Biochemist: Which surface does this nanobody cover on its target, a YCII-related domain-containing protein from Deminuibacter soli?

The target: MGQFGCNLQVKSAIMFLLELTYKVSQAEVDERMPAHAAYLNASHDRGEVIFAGYKSPRTGGLIVANFNDKTAVECFVHKDPFYLGHVADYRIVEFSPQLGKELFGAAVQA

The starting nanobody: EVQLVESGGGLVQAGGSLRLSCVASGIISRNNLMAWYRQPPGNERDWVATIFIREITDADSVKGRFTVSRDNAKNTLYLQMNSLEPEDTATYYCWDFLRGIWGQGTLVTVSS

Structural biologist: A helical face from target Q26 to N41, plus Y54 on a strand and R58 in a loop. Numbering is sequential along each chain, with no antibody scheme. All structures and binding changes here are computed, not measured.

Biochemist: What does W95L/F97V/G100H do in the binder's CDR3?

Structural biologist: It ranks far lower than the starting design, our baseline, and has no reliable pose. W95 originally covers target M33, P34 and A37, and F97 meets M33. Smaller side chains may leave that hydrophobic patch unfilled.

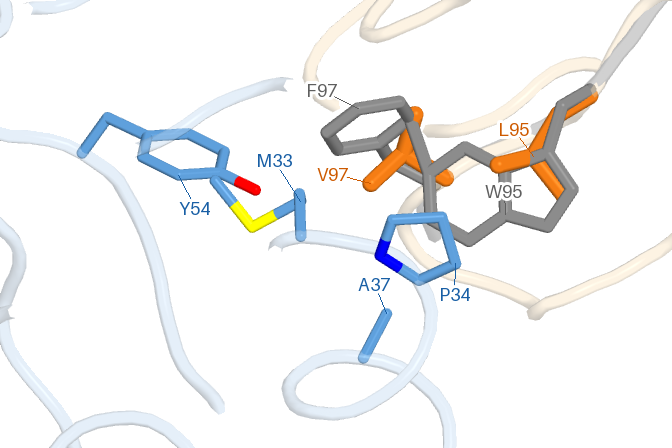
F97V and W95L, overlaid on the earlier pose near target M33, P34 and A37, with old side chains gray, new ones orange and target residues blue. Only one of the repeated predictions is pictured each time, with dashes for its possible hydrogen bonds; the discussion ignores those that don't recur across predictions.

Biochemist: And L33K/F52V/T57Y, across CDR1 and CDR2?

Structural biologist: This underperforms badly in silico, and its placement is uncertain. Binder L33 and F52 normally rest against target Y54 and R58, while T57 hydrogen-bonds to target D30. A lysine beside that arginine could be repelled.

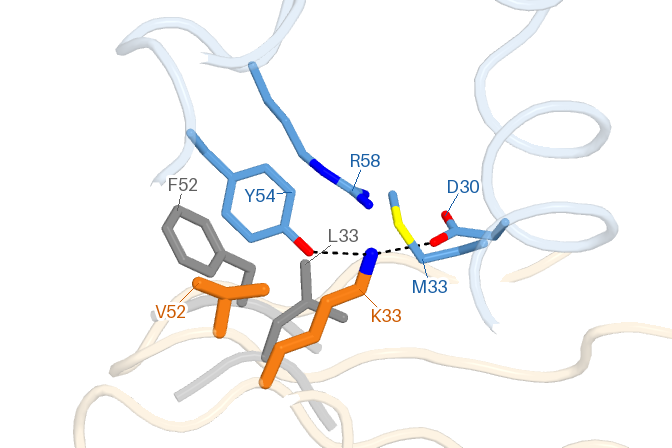
L33K and F52V near target Y54 and R58.

Biochemist: What about T50I/E55A/F97H?

Structural biologist: It is computed to be very unfavorable, with no trustworthy pose. In the baseline, T50 in CDR2 hydrogen-bonds to target D30, which an isoleucine side chain cannot do, though the other mutations may contribute.

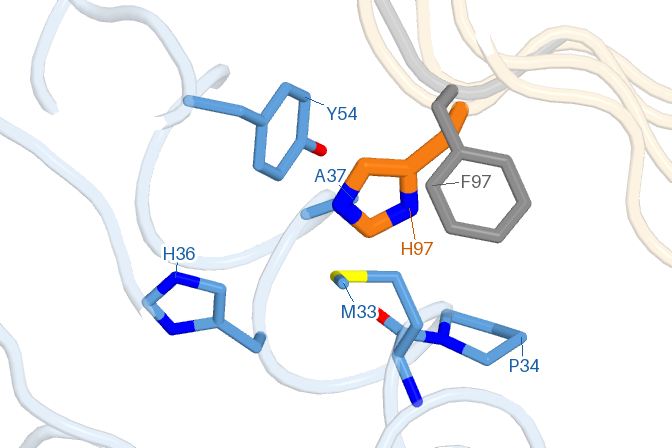
F97H, overlaid on the earlier pose near target M33 and Y54.

Biochemist: How does L33I/T50S fare?

Structural biologist: It ranks lower. Binder I33 keeps target Y54 but loses R58. Serine preserves the hydrogen bond to target D30 without threonine's packing, so both mutations seem to loosen the fit.

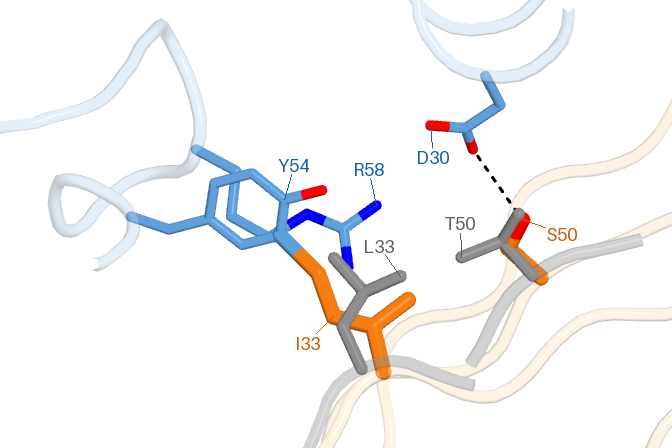
L33I and T50S near target D30, Y54 and R58.

Biochemist: And L33V/F52Y/L98F?

Structural biologist: It ranks about level, so the baseline stays. Valine loses target R58, but tyrosine adds a hydrogen bond to the backbone of target Y54. F98 reaches target G53, and binder T57 bonds to target R58. Gains and losses may cancel.

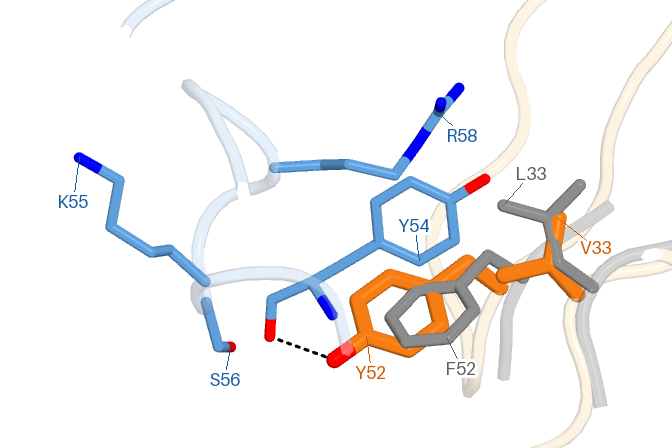
F52Y and L33V near target Y54 and R58.

Biochemist: What happens with T50Y/W95I/L98Y?

Structural biologist: It is predicted to diminish binding sharply, and no dependable complex emerges. Tyrosine may crowd target D30, while isoleucine offers the helix much less surface than tryptophan.

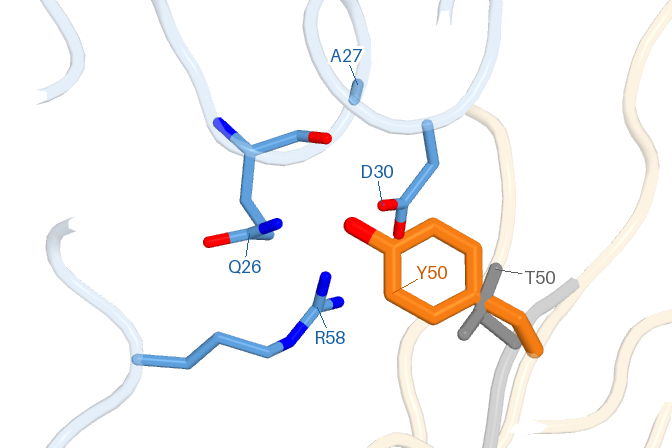
T50Y, overlaid on the earlier pose near target Q26, D30 and R58.

Biochemist: And T50V/F97V/R99D?

Structural biologist: The variant ranks far lower, its pose unresolved. Valine has threonine's shape without the hydroxyl that engages target D30. That loss is suggestive, but the CDR3 mutations could matter too.

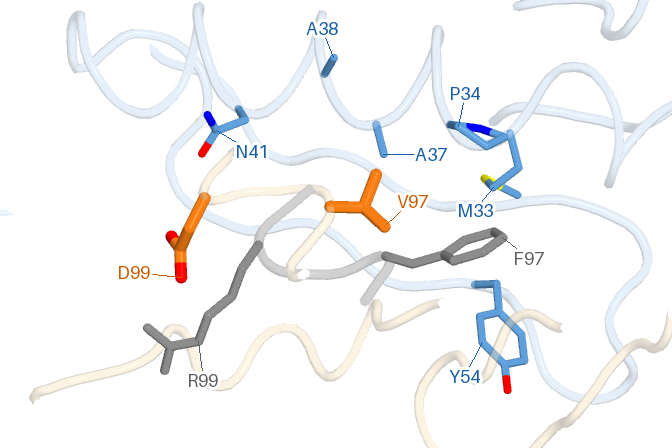
F97V and R99D near target M33, N41 and Y54.

Biochemist: What about L33T/T50M/T57Q?

Structural biologist: It is computed to be strongly unfavorable and docks unconvincingly. Both threonines bonding to target D30 give way to longer side chains, perhaps too long for that spot.

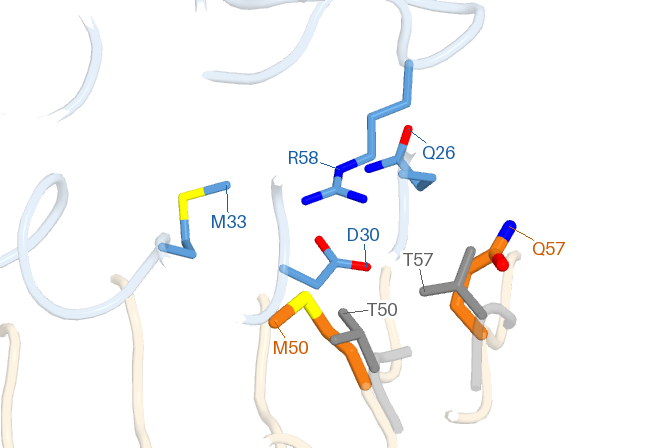
T57Q and T50M near target Q26 and D30.

Biochemist: How about L33A/T50A/F52Y?

Structural biologist: It underperforms heavily in silico. Binder A33 has no lasting contact, and A50 only grazes target D30. Y52 hydrogen-bonds to target D30 and R58, and binder E55 forms a salt bridge with that arginine, yet these apparently cannot replace the lost contacts.

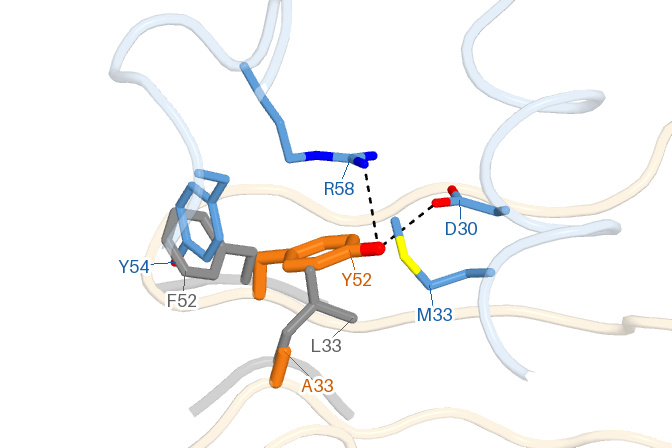
F52Y and L33A near target D30, Y54 and R58.

Biochemist: And W95M/L98G?

Structural biologist: Much lower in rank, without a credible pose. Methionine probably cannot match tryptophan's broad cover of target P34 and A37, though glycine might also loosen CDR3.

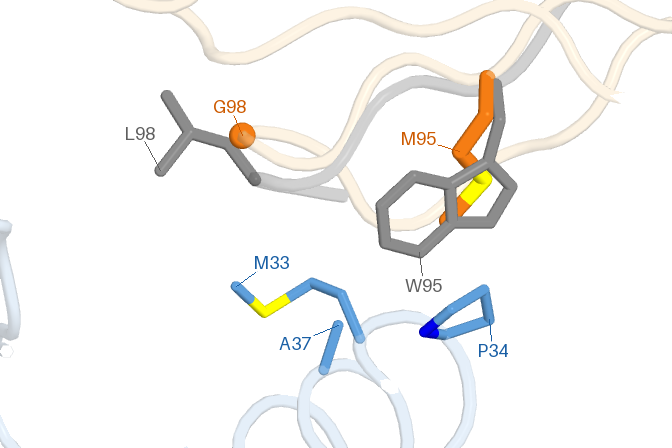
W95M and L98G, overlaid on the earlier pose near target M33, P34 and A37.

Biochemist: What does F52Q/F97Y/R99Q do?

Structural biologist: It is predicted to diminish binding greatly. Y97 still meets target M33, and position 99 stays peripheral. Q52 loses target Y54 and merely brushes R58, making that lost hydrophobic contact the likeliest cause.

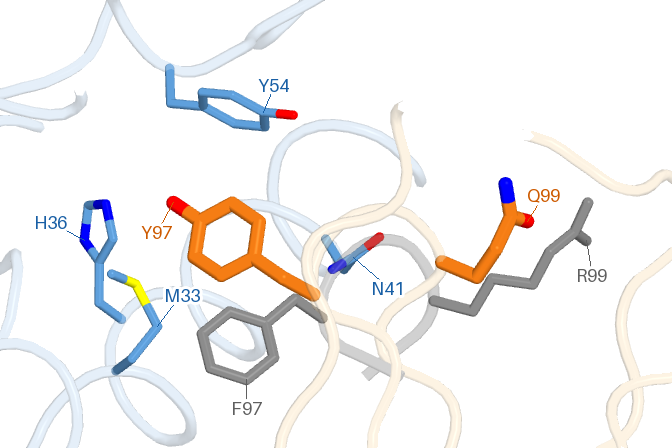
F97Y and R99Q near target M33, N41 and Y54.

Biochemist: And T57S/F97N?

Structural biologist: This ranks higher and becomes the baseline. N97 leaves target M33 to lie against target Y54 and hydrogen-bond with it, so a small polar group seems to suit this spot. Serine keeps the bond to target D30 but loses Q26, and binder R99 gains a salt bridge with target D45.

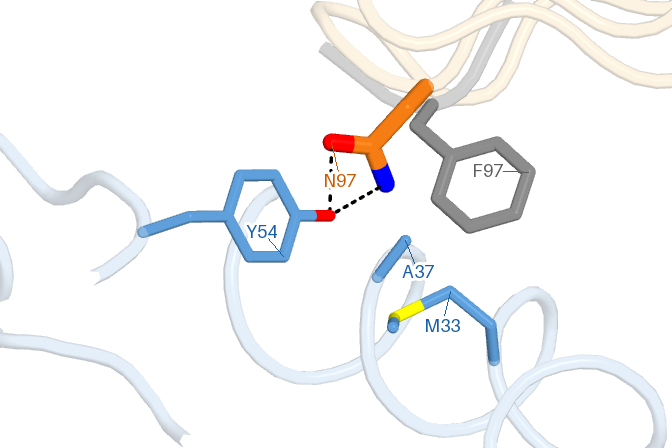
F97N near target M33, A37 and Y54.

Biochemist: What about N97D/L98R/G100A?

Structural biologist: It is predicted to boost binding, and all three mutations carry forward. D97 keeps the bond to target Y54 and touches M33. R98 bonds to target N41 through its backbone, while alanine's methyl settles against target A37 and N41. That closer fit may outweigh losing the salt bridge and W95's contact with target M33.

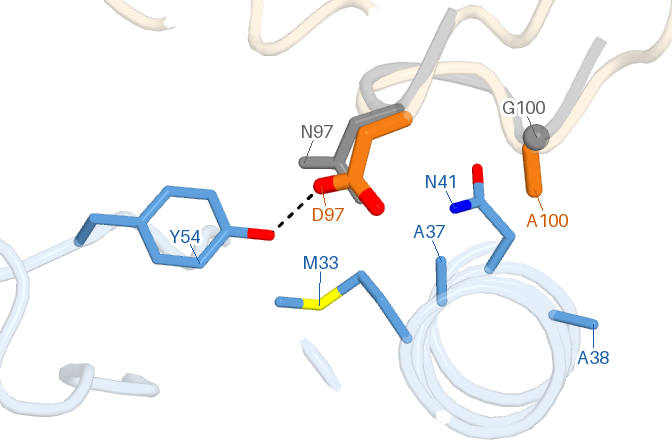
N97D and G100A near target M33, A37, N41 and Y54.

Biochemist: And S57Q/R99Y/A100Y?

Structural biologist: It ranks far below the new baseline. Glutamine trades the hydrogen bond to target D30 for contact with Q26, and Y99 finds no stable partner. Y100 still meets target A37 and N41, but its bulk may shift the loop, since R98 loses its backbone bond.

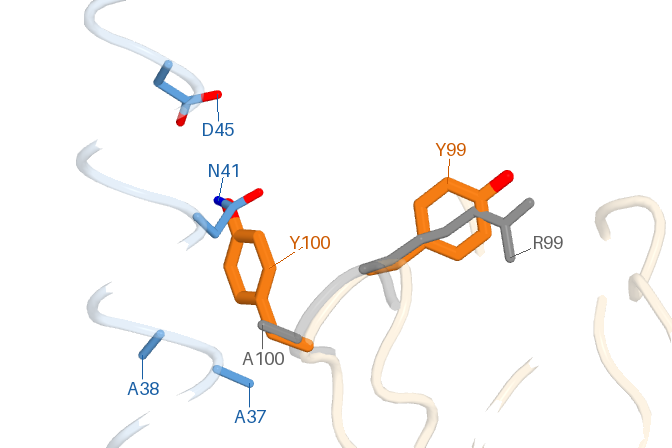
A100Y and R99Y near target A37, N41 and D45.

Biochemist: How does F52T/E55Q/D97L compare?

Structural biologist: It is computed to be unfavorable. Threonine keeps target Y54 but loses R58. Leucine touches target M33 and Y54 without aspartate's hydrogen bond, a plausible cost. Binder S57 also lets go of target D30, and A100 of target N41.

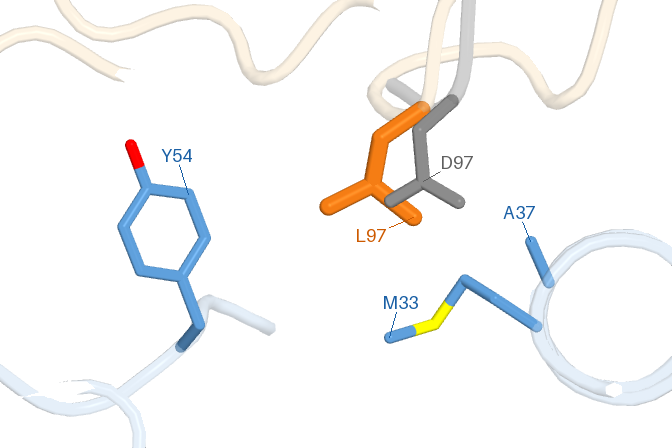
D97L near target M33, A37 and Y54.

Biochemist: And F52L/R54D/E55D?

Structural biologist: It outperforms the baseline in silico and replaces it. Leucine keeps target Y54 but loses R58, binder L33 gains target M33, and S57 loses its bond to target D30. Neither aspartate makes a firm contact. Added negative charge might suit target R58, but the contacts don't clearly explain the gain.

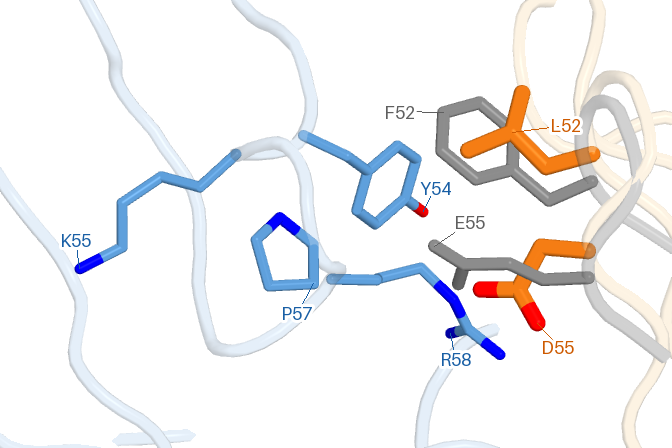
F52L and E55D near target Y54, P57 and R58.

Biochemist: What about D97E/R98V/R99K?

Structural biologist: It ranks much lower. Glutamate still bonds to target Y54, and valine's backbone to target N41. However, E97 loses target M33, and binder L33 loses target M33 and R58. The longer acid may disturb the packing, though no mutation is isolated.

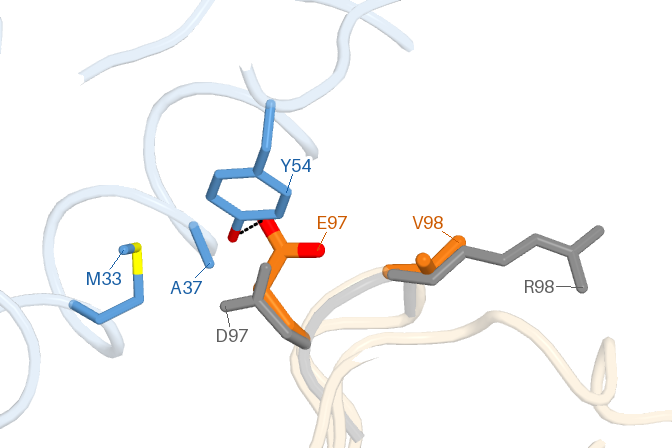
D97E and R98V near target M33, A37 and Y54.

Biochemist: Which design is best overall?

Structural biologist: The one carrying F52L/R54D/E55D/T57S/F97D/L98R/G100A. It ranks far higher than the start, with a confidently modelled interface.

Its sequence: EVQLVESGGGLVQAGGSLRLSCVASGIISRNNLMAWYRQPPGNERDWVATILIDDISDADSVKGRFTVSRDNAKNTLYLQMNSLEPEDTATYYCWDDRRAIWGQGTLVTVSS

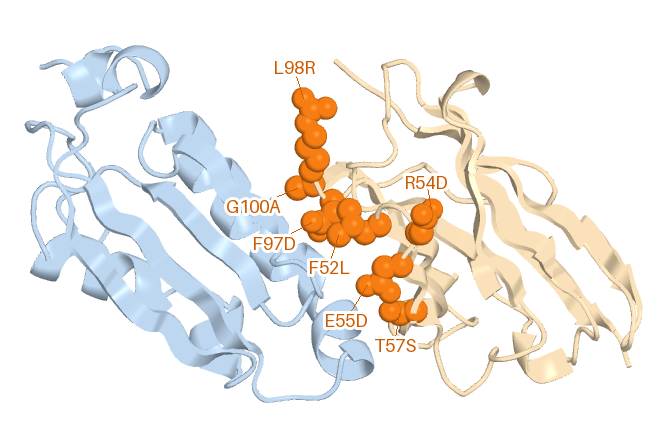
The final complex, target pale blue and binder pale orange, with side chains that differ from the start as orange spheres.

Biochemist: So what does this target want from a binder?

Structural biologist: The predictions favor hydrophobic cover with a few well-placed hydrogen bonds. Binder W95 covers target P34 and A37, supported by framework Y37, W47 and W102 along the helix, none of which was varied. Binder L33 spans target M33, Y54 and R58, with a hydrophobic residue at 52 beside it. Threonine at 50 supplies a hydroxyl for target D30, and a short polar residue at 97 bonds to target Y54. Alanine at 100 and the backbone at 98 meet target N41.

The predictions argue against replacing T50 or W95, shrinking L33, making 52 polar, or adding bulk at 57 or 100. Because mutations always come in groups, each of these preferences remains an inference.